The target is protein GrpE from the Patescibacteria group.

Target sequence: MSEEELKDQESQEEPLTEEEPVAFSCESCNEAITGWKRALADYENLKKDLMKERVAIRSAAKEDVAEELIAVLDNFDQAAKFQPSELSKEAETWAMGLMHVRNQLESVMTDLGLSPFGESGDVFDPTRHEAAAERSEDDKPDQTILEVAARGWKLSDKIVRPAKVVINNLN

Starting binder sequence: GDDDDEEDSRTYRTFVGFLRAILSMISSGDDGDDIEEAMEILIRALEDALDDSKSSSSAAYRAWLQVLLQAAKALLRLVEAQSR

The predicted pose of the binder on its target:
């Protein structure tokens, strides 16, 4: 914003007086006060606009990073599930170290406001769940979750990733 | 042979310890610039270790280092996003 609120009132008026005699003119003082009041208001409006923009940029960045962190956590969980049945002491040490990092990472994700969801027994909801497979188990209700292949994650109230589930299909 | 496997195990444990220390700094609210610097060091060291491991290290060791590197890179982006 360049300067332009200068010495004139309301932009349409010229100074009405010749300069000099104080007894004839305090209008220059009033015009100066009006000018810097307007400059202060413009500054405050700019500051508010920059703060809103900063908040929006941070929120979008959090969502992008959240998706990446969730994928990393999945890789940790997959590594833990498919370890060989024959583990050397070295491999046991590696698995333990991995689990410690994984647990601390999940704590950081929780501090960001990420929370997991999706449990066996829940009713399937296509707004929150993605059916990865179907099975038929007659002793359980139709269209309920039998198994959670990957938990869903939400950031506050926004779903970042649906839960990947196996549903009961009795048809 | 055996000496190479023991060195890989020590190197892996050092990276795990380093990453855990960084995660603790994040949780305790330490200065973001210090965290970013530490993470950049860890990431470079992991990349160097992966490059060094191509000819002599097991596929499992390399895969686990890649998981640690992926985590470090994602955490760096998190810390950068929080400081802006």
């Amino acid at each position: 914003m360049s300067e332009e609120e200068l010495k004139d009132q309301e932009s349409q008026e010229e100074p009405l007086t010749e300069e000099e005699p104080v007894a004839f003119s305090c209008e220059s003082c009033n015009e100066a006060i009006t000018g810097w009041k307007r400059a202060l208001a413009d500054y405050e409006n700019l500051k508010k606009d920059l703060m809103k923009e900063r908040v929006a940029i941070r929120s979008a960045a959090k969502e992008d990073v959240a998706e990446e962190l969730i994928a990393v956590l999945d890789n940790f969980d997959q590594a833990a599930k498919f370890q060989p049945s024959e583990l050397s002491k070295e491999a046991e040490t590696w698995a333990m170290g991995l689990m410690h990092v994984r647990n601390q990472l999940e704590s950081v994700m929780t501090d960001l406001g990420l929370s997991p969801f999706g449990e066996s027994g829940d009713v399937f909801d296509p707004t929150r769940h993605e059916a990865a497979a179907e099975r038929s188990e007659d002793d359980k209700p139709d269209q309920t979750i039998l198994e959670v292949a990957a938990r869903g994650w939400k950031l506050s109230d926004k779903i970042v990733r649906p839960a990947k589930v196996v549903i009961n299909n009795l048809n | 042979g055996d000496d190479d496997d023991e060195e890989d195990s020590r190197t892996y444990r050092t990276f795990v310890g380093f990453l855990r220390a960084i995660l603790s700094m994040i949780s305790s609210g330490d200065d973001g610039d210090d965290i970013e610097e530490a993470m950049e060091i860890l990431i470079r060291a992991l990349e160097d270790a992966l490059d060094d491991s191509k000819s002599s290290s097991s596929a499992a060791y390399r895969a686990w280092l890649q998981v640690l590197l992926q985590a470090a890179k994602a955490l760096l982006r998190l810390v950068e996003a929080q400081s802006r």

Nothing here rests on a binding measurement: every structure and every outcome is a computed prediction.

## Mutant 1

Problem: What does Q70F, in helix 3 of the starting binder, do?

Solution: Predicted affinity is lower. Q70 lies against target V72 and hydrogen-bonds to target N75, whereas the mutant cannot be placed reliably on the target. Phenylalanine has no amide to make that bond, which may explain the loss. The starting design remains the current lead.

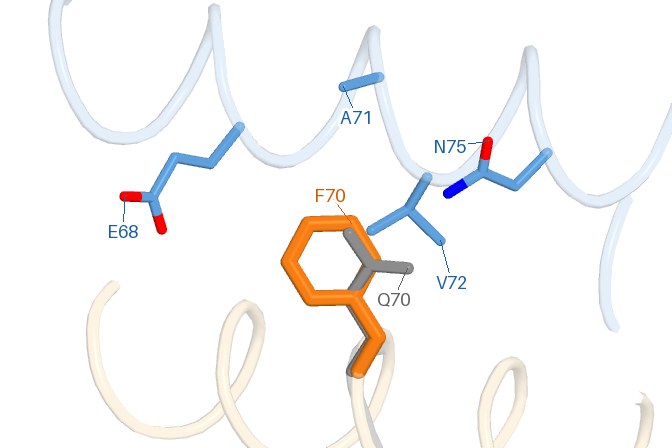
Q70F near target E68, V72 and N75, with the old side chain gray, the new one orange and target residues blue. Dashes in these pictures mark polar contacts in a single prediction; the description keeps to bonds found in a majority of the models.

## Mutant 2

Problem: How does the binder respond to A71G, also in helix 3?

Solution: Predicted affinity drops. The methyl group of A71 rests on target F76, and the glycine mutant has no dependable pose. Glycine removes that group and tends to loosen helices, so either effect could be responsible.

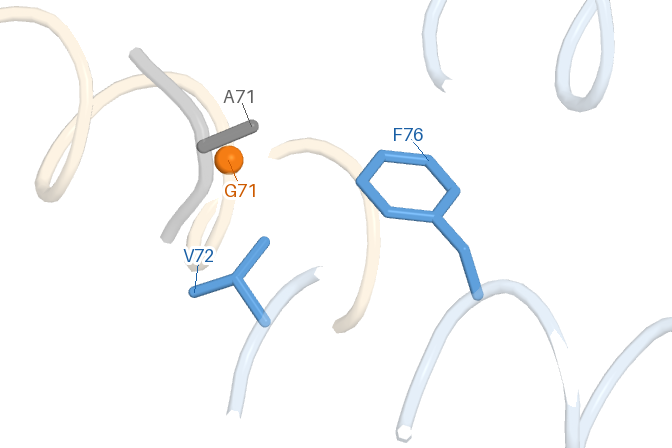
A71G beside target V72 and F76.

## Mutant 3

Problem: What follows from Q70L with S83E and R84I at the binder's C-terminus?

Solution: The mutant has lower predicted affinity. In the current lead, S83 grazes target R58 and R84 makes a backbone hydrogen bond with it. The new binding geometry is uncertain. Leucine, like phenylalanine, cannot keep the bond from position 70 to target N75, but the other changes may contribute.

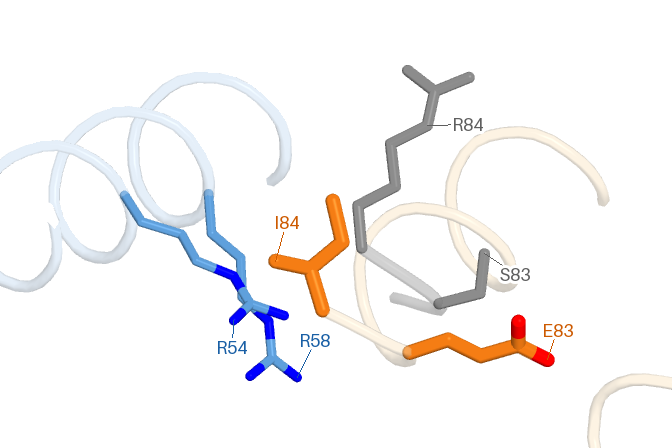
R84I and S83E near target R54 and R58.

## Mutant 4

Problem: What happens with A71Y, L75F and L78V in helix 3, plus R84I?

Solution: Predicted affinity falls, and no trustworthy pose emerges. The original helix residues meet a hydrophobic stretch of the target: A71 touches F76, L75 touches L69 and L105, and L78 touches V65 and L112. The added rings may crowd it while valine falls short, though the effects cannot be separated.

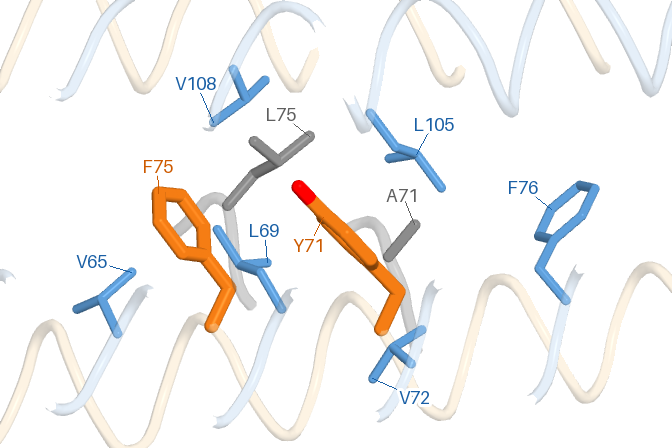
A71Y and L75F among target V65, L69, V72, F76, L105 and V108.

## Mutant 5

Problem: What is the effect of A81V, near the end of helix 3?

Solution: Predicted affinity is much higher. A81 only brushes target R58 and A61, while V81 sits against A61 and makes a backbone hydrogen bond with R58. The larger nonpolar side chain probably fills spare room and settles the helix end. This mutant becomes the current lead.

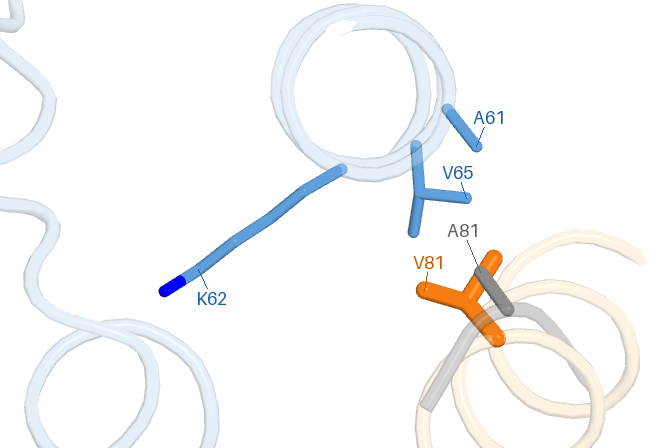
A81V beside target A61, K62 and V65.

## Mutant 6

Problem: How do S9T, Y12H and S27R in helix 1 fare together with R84Q?

Solution: Predicted affinity rises. S27 scarcely reaches target V108, but R27 lies along target S107 and V108 and forms a salt bridge with D111. T9 keeps the hydrogen bond to target W94 and shifts its packing to E90. H12 still meets target W94, and Q84 retains the backbone bond with target R58.

Elsewhere, binder W64 gains target L98, while binder R77 stops packing against target E68. The new charge pair is a plausible contributor, although it is not tested alone. All four changes enter the current lead.

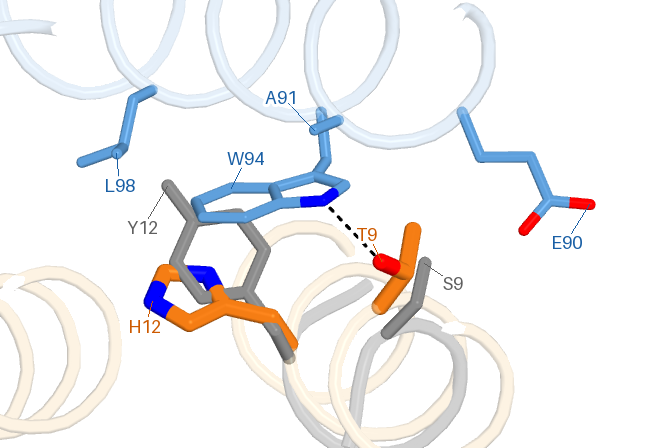
S9T and Y12H near target E90, A91, W94 and L98.

## Mutant 7

Problem: What comes of L23F in helix 1 with L68F and A74V in helix 3?

Solution: Predicted affinity is much lower. Each new side chain reaches more of the target: F23 adds V101 to Q104, L105 and V108, F68 adds F76 to L98, and V74 adds L69 and V72 to E68. However, binder A71 loses target F76, I26 loses target V108, and R20 loses its backbone bond with target Q104. The added bulk may displace neighbors that already fit well.

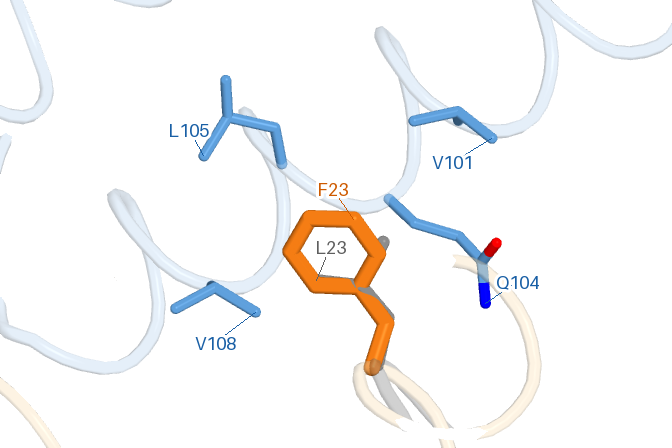
L23F among target V101, Q104, L105 and V108.

## Mutant 8

Problem: What do I26H in helix 1 and A71V and R77S in helix 3 do?

Solution: They lower predicted affinity sharply. H26 largely gives up the contact of I26 with target V108, and S77 cannot keep the salt bridge to target E68. V71 still meets target F76, but binder L23 and L75 both leave target L105. Disturbed hydrophobic packing is a possible cause, with no one change isolated.

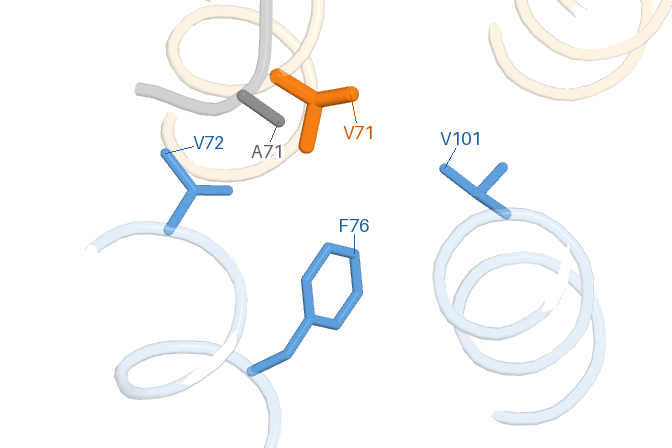
A71V near target V72, F76 and V101.

## Mutant 9

Problem: What results from L23M in helix 1 with W64S and V67L in helix 3?

Solution: Predicted affinity is higher. M23 keeps target Q104, L105 and V108 and adds V101, while L67 keeps target N75 and F76 and adds L98. S64 retains target L98 but gives up the tryptophan's contacts with A79, Q83 and W94. Binder A60 now meets target W94, although R20 slips off target V101 and I26 off target V108.

M23 touches the same residues as F23 did, so its flexibility may matter, but the accompanying changes differ too. The current lead takes on all three changes.

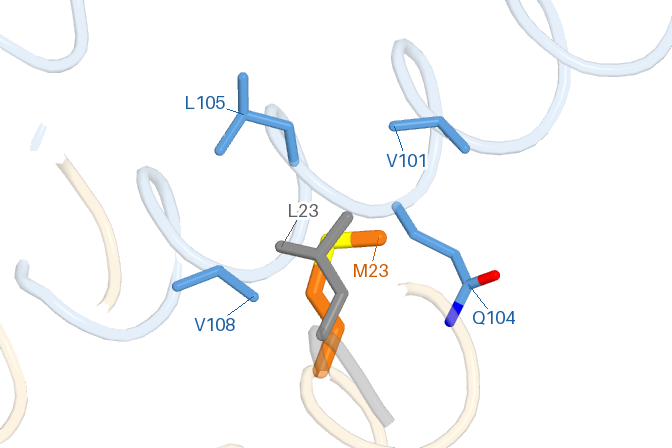
L23M among target V101, Q104, L105 and V108.

## Mutant 10

Problem: How does the binder fare with H12E, R27E, L75Q and the loop change S58E?

Solution: Predicted affinity is far lower, and the pose is unresolved. Previously, H12 lies on target W94, S58 skims it, and L75 meets target L105. Glutamate at 27 would replace the salt bridge to target D111 with repulsion, and glutamine at 75 would put a polar group on a hydrophobic surface. Both are plausible costs.

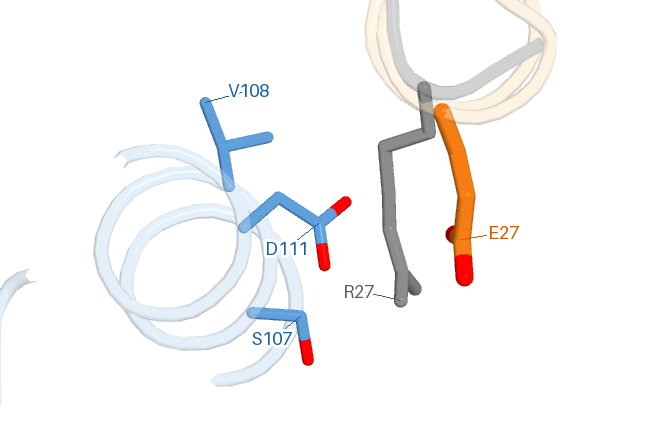
R27E, laid onto the earlier design's pose, near target S107, V108 and D111.

## Mutant 11

Problem: Does R13Y, in helix 1, make a difference?

Solution: Predicted affinity is about the same. R13 only just reaches target T93, and Y13 makes no lasting contact, so this position seems peripheral. The current lead keeps R13.

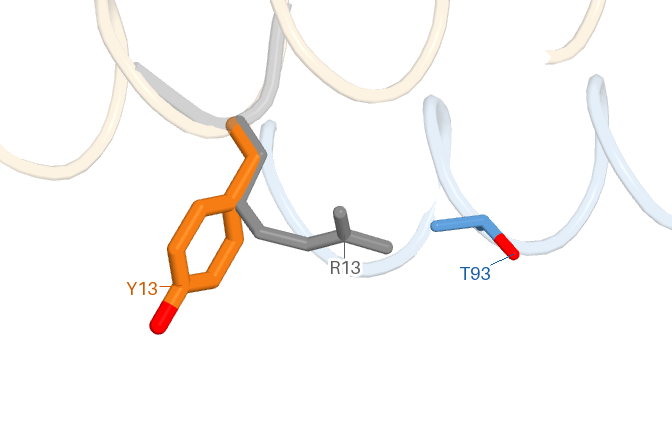
R13Y near target T93.

## Mutant 12

Problem: What happens with R20P and R27N in helix 1 and L78R in helix 3?

Solution: Predicted affinity falls steeply. P20 touches target H100, V101 and Q104 but lacks the hydrogen bonds of R20 to Q104. N27 keeps target V108 while losing S107 and the D111 salt bridge, and R78 keeps target V65 while losing L112. Proline may also distort the helix, so there are several candidate causes.

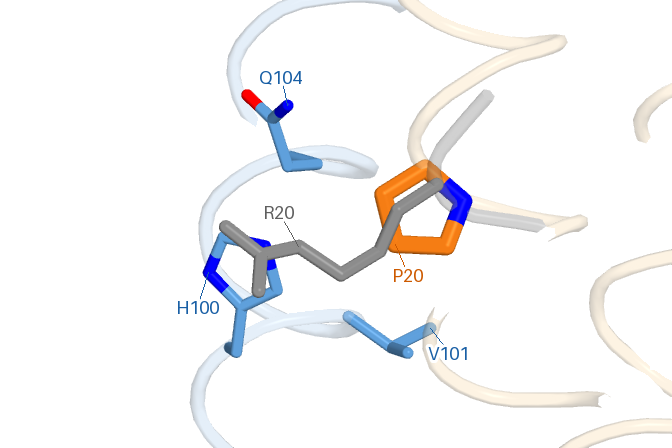
R20P beside target H100, V101 and Q104.

## Mutant 13

Problem: What does I26T, in helix 1, do on its own?

Solution: Predicted affinity is much lower. I26 now hardly touches target V108, and T26 has no persistent contact, so the direct contacts do not explain such a loss. Farther away, binder T9 loses target T93 and its bond to W94, V16 loses target G97, and S64 picks up target W94. Isoleucine may help position helix 1, which would also fit the result with I26H.

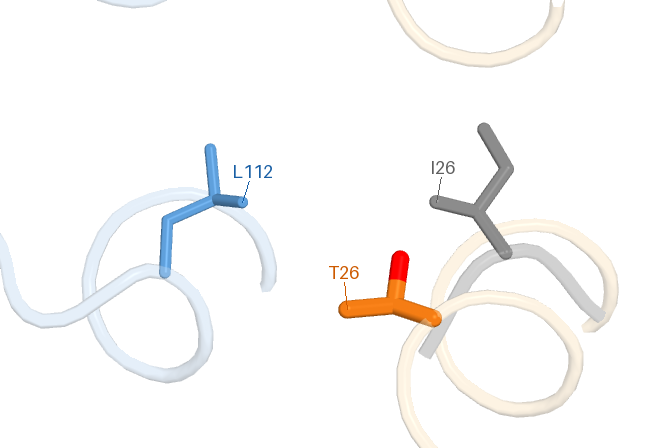
I26T near target L112, with the old binder laid onto the new pose.

## Mutant 14

Problem: What follows from L19I in helix 1 with S64T, L67F and L75D in helix 3?

Solution: The mutant's predicted affinity is far lower, with no reliable placement. In the current lead, L19 meets target V101, S64 and L67 share target L98, and L75 meets target L105. Burying aspartate against that leucine would be costly, though the three changes in shape could also interfere.

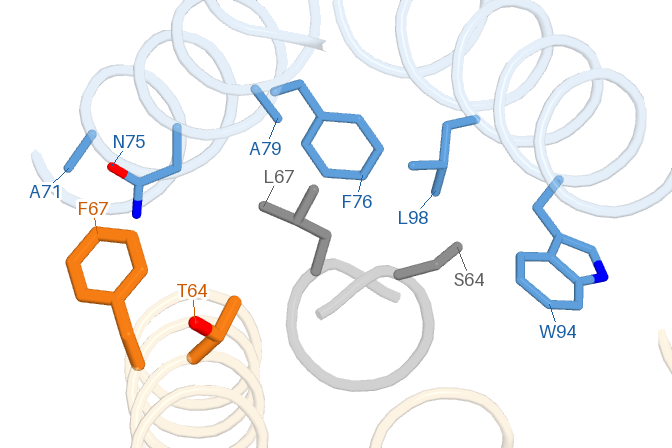
L67F and S64T, laid onto the earlier design's pose, near target N75, F76, A79, W94 and L98.

## Mutant 15

Problem: How do L19Y in helix 1 and L67R, L68Y and A74L in helix 3 fare?

Solution: Predicted affinity drops a long way, and the model cannot settle on a pose. The three original leucines together cover target N75, F76, L98 and V101, while A74 lies against target E68. Every replacement is larger and one is charged, so crowding or buried charge may be responsible.

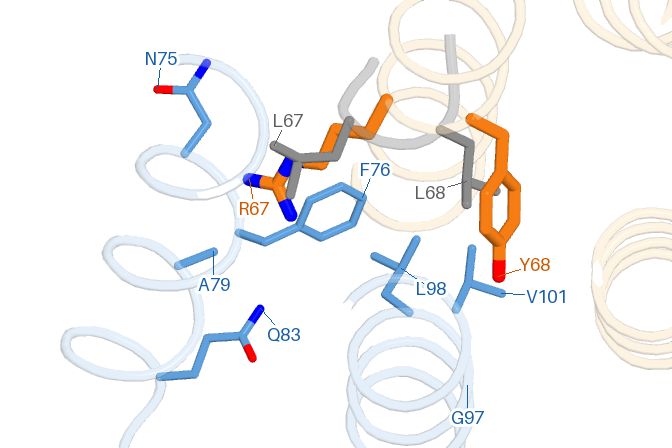
L67R and L68Y among target N75, F76, A79, G97, L98 and V101.

## Mutant 16

Problem: What comes of V16N and R20E in helix 1 with L67P and K73V in helix 3?

Solution: Predicted affinity is much lower, and the binding geometry is again unclear. Beforehand, V16 covers target G97 and V101, R20 bonds to target Q104, and K73 grazes target E68. Proline at 67 probably disrupts helix 3 where it meets target F76 and L98, while asparagine at 16 makes a nonpolar contact polar. Their separate costs are unknown.

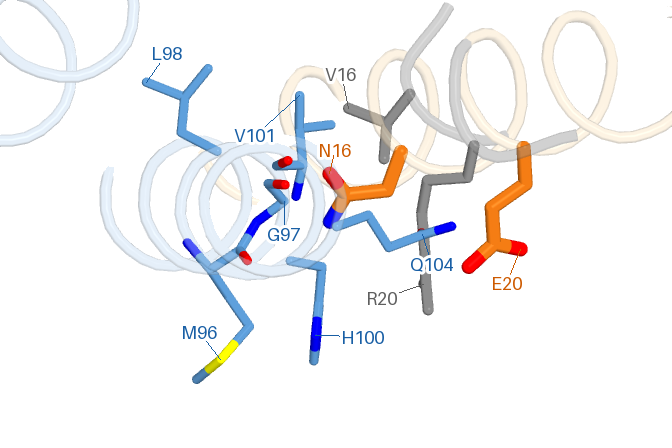
R20E and V16N, laid onto the earlier design's pose, near target G97, H100, V101 and Q104.

## Mutant 17

Problem: What is the effect of R20M in helix 1 with K73R and R77K in helix 3?

Solution: Predicted affinity is essentially unchanged. M20 loses the side-chain hydrogen bond to target Q104, but keeps the backbone bond and the packing on H100 and Q104, and adds V101. K77 preserves the salt bridge to target E68, and R73 stays clear of the target. A long side chain may suffice at 20, even without charge. These changes are not carried forward.

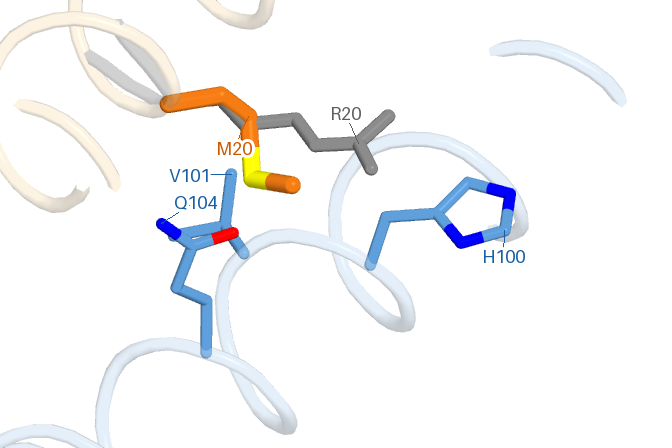
R20M beside target H100, V101 and Q104.

## Mutant 18

Problem: What does R77F, in helix 3, do?

Solution: Predicted affinity holds about level. The salt bridge to target E68 disappears, and the ring lies against target D64, V65 and E68. Either the packing compensates or the charge pair contributes little. The current lead keeps R77.

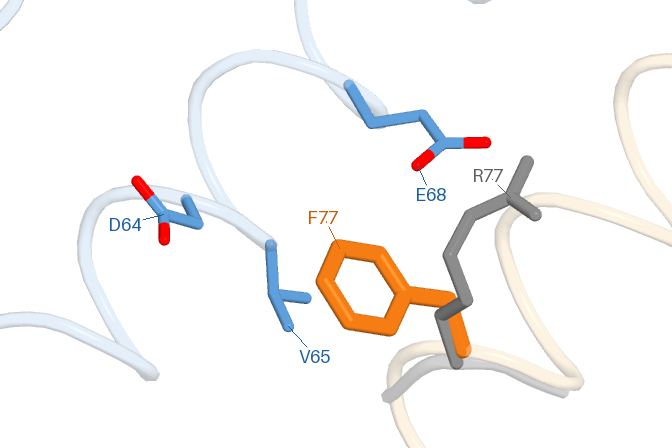
R77F against target D64, V65 and E68.

## What the predictions favor

The best design overall is mutant 9, which carries S9T, Y12H, L23M, S27R, W64S, V67L, A81V and R84Q. Its modelled interface is confident, and its predicted affinity is much higher than that of the starting binder.

Final binder sequence: GDDDDEEDTRTHRTFVGFLRAIMSMIRSGDDGDDIEEAMEILIRALEDALDDSKSSSSAAYRASLQLLLQAAKALLRLVEVQSQ

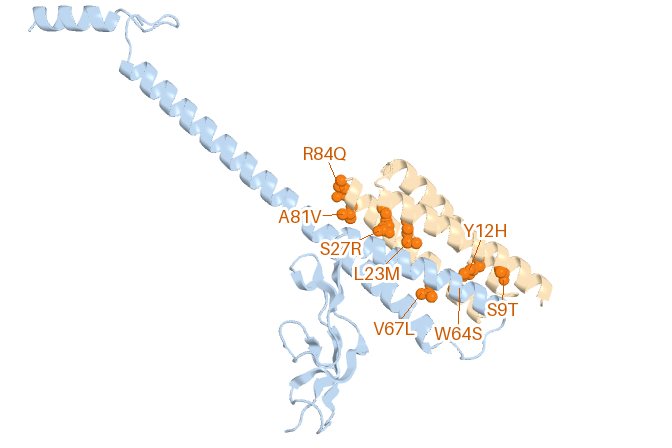
The final complex, with the target pale blue, the binder pale orange and the side chains that differ from the start as orange spheres.

The predictions favor a mainly aliphatic face on binder helices 1 and 3. V16, L19, M23, L67, L68, L75 and L78 together cover target V65, F76, L98, V101, L105, V108 and L112. Alanine suits binder position 71, opposite target F76, and isoleucine suits 26 despite its slight direct contact. Valine at 81, against target A61 and V65, is the one change shown to raise predicted affinity by itself.

Around this core, the favored design places binder T9 and H12 at target W94, Q70 at target N75, and R27 at target D111. Position 20 accepts arginine or methionine along target H100 and Q104. Position 77 accepts arginine, lysine or phenylalanine beside target E68, and 13 tolerates tyrosine.

The predictions disfavor glycine at 71, phenylalanine at 70 and threonine at 26. With less certainty, because the changes come in groups, they also argue against new aromatic bulk or charged and polar groups in the core, proline within the binding helices, and an acidic residue facing target D111.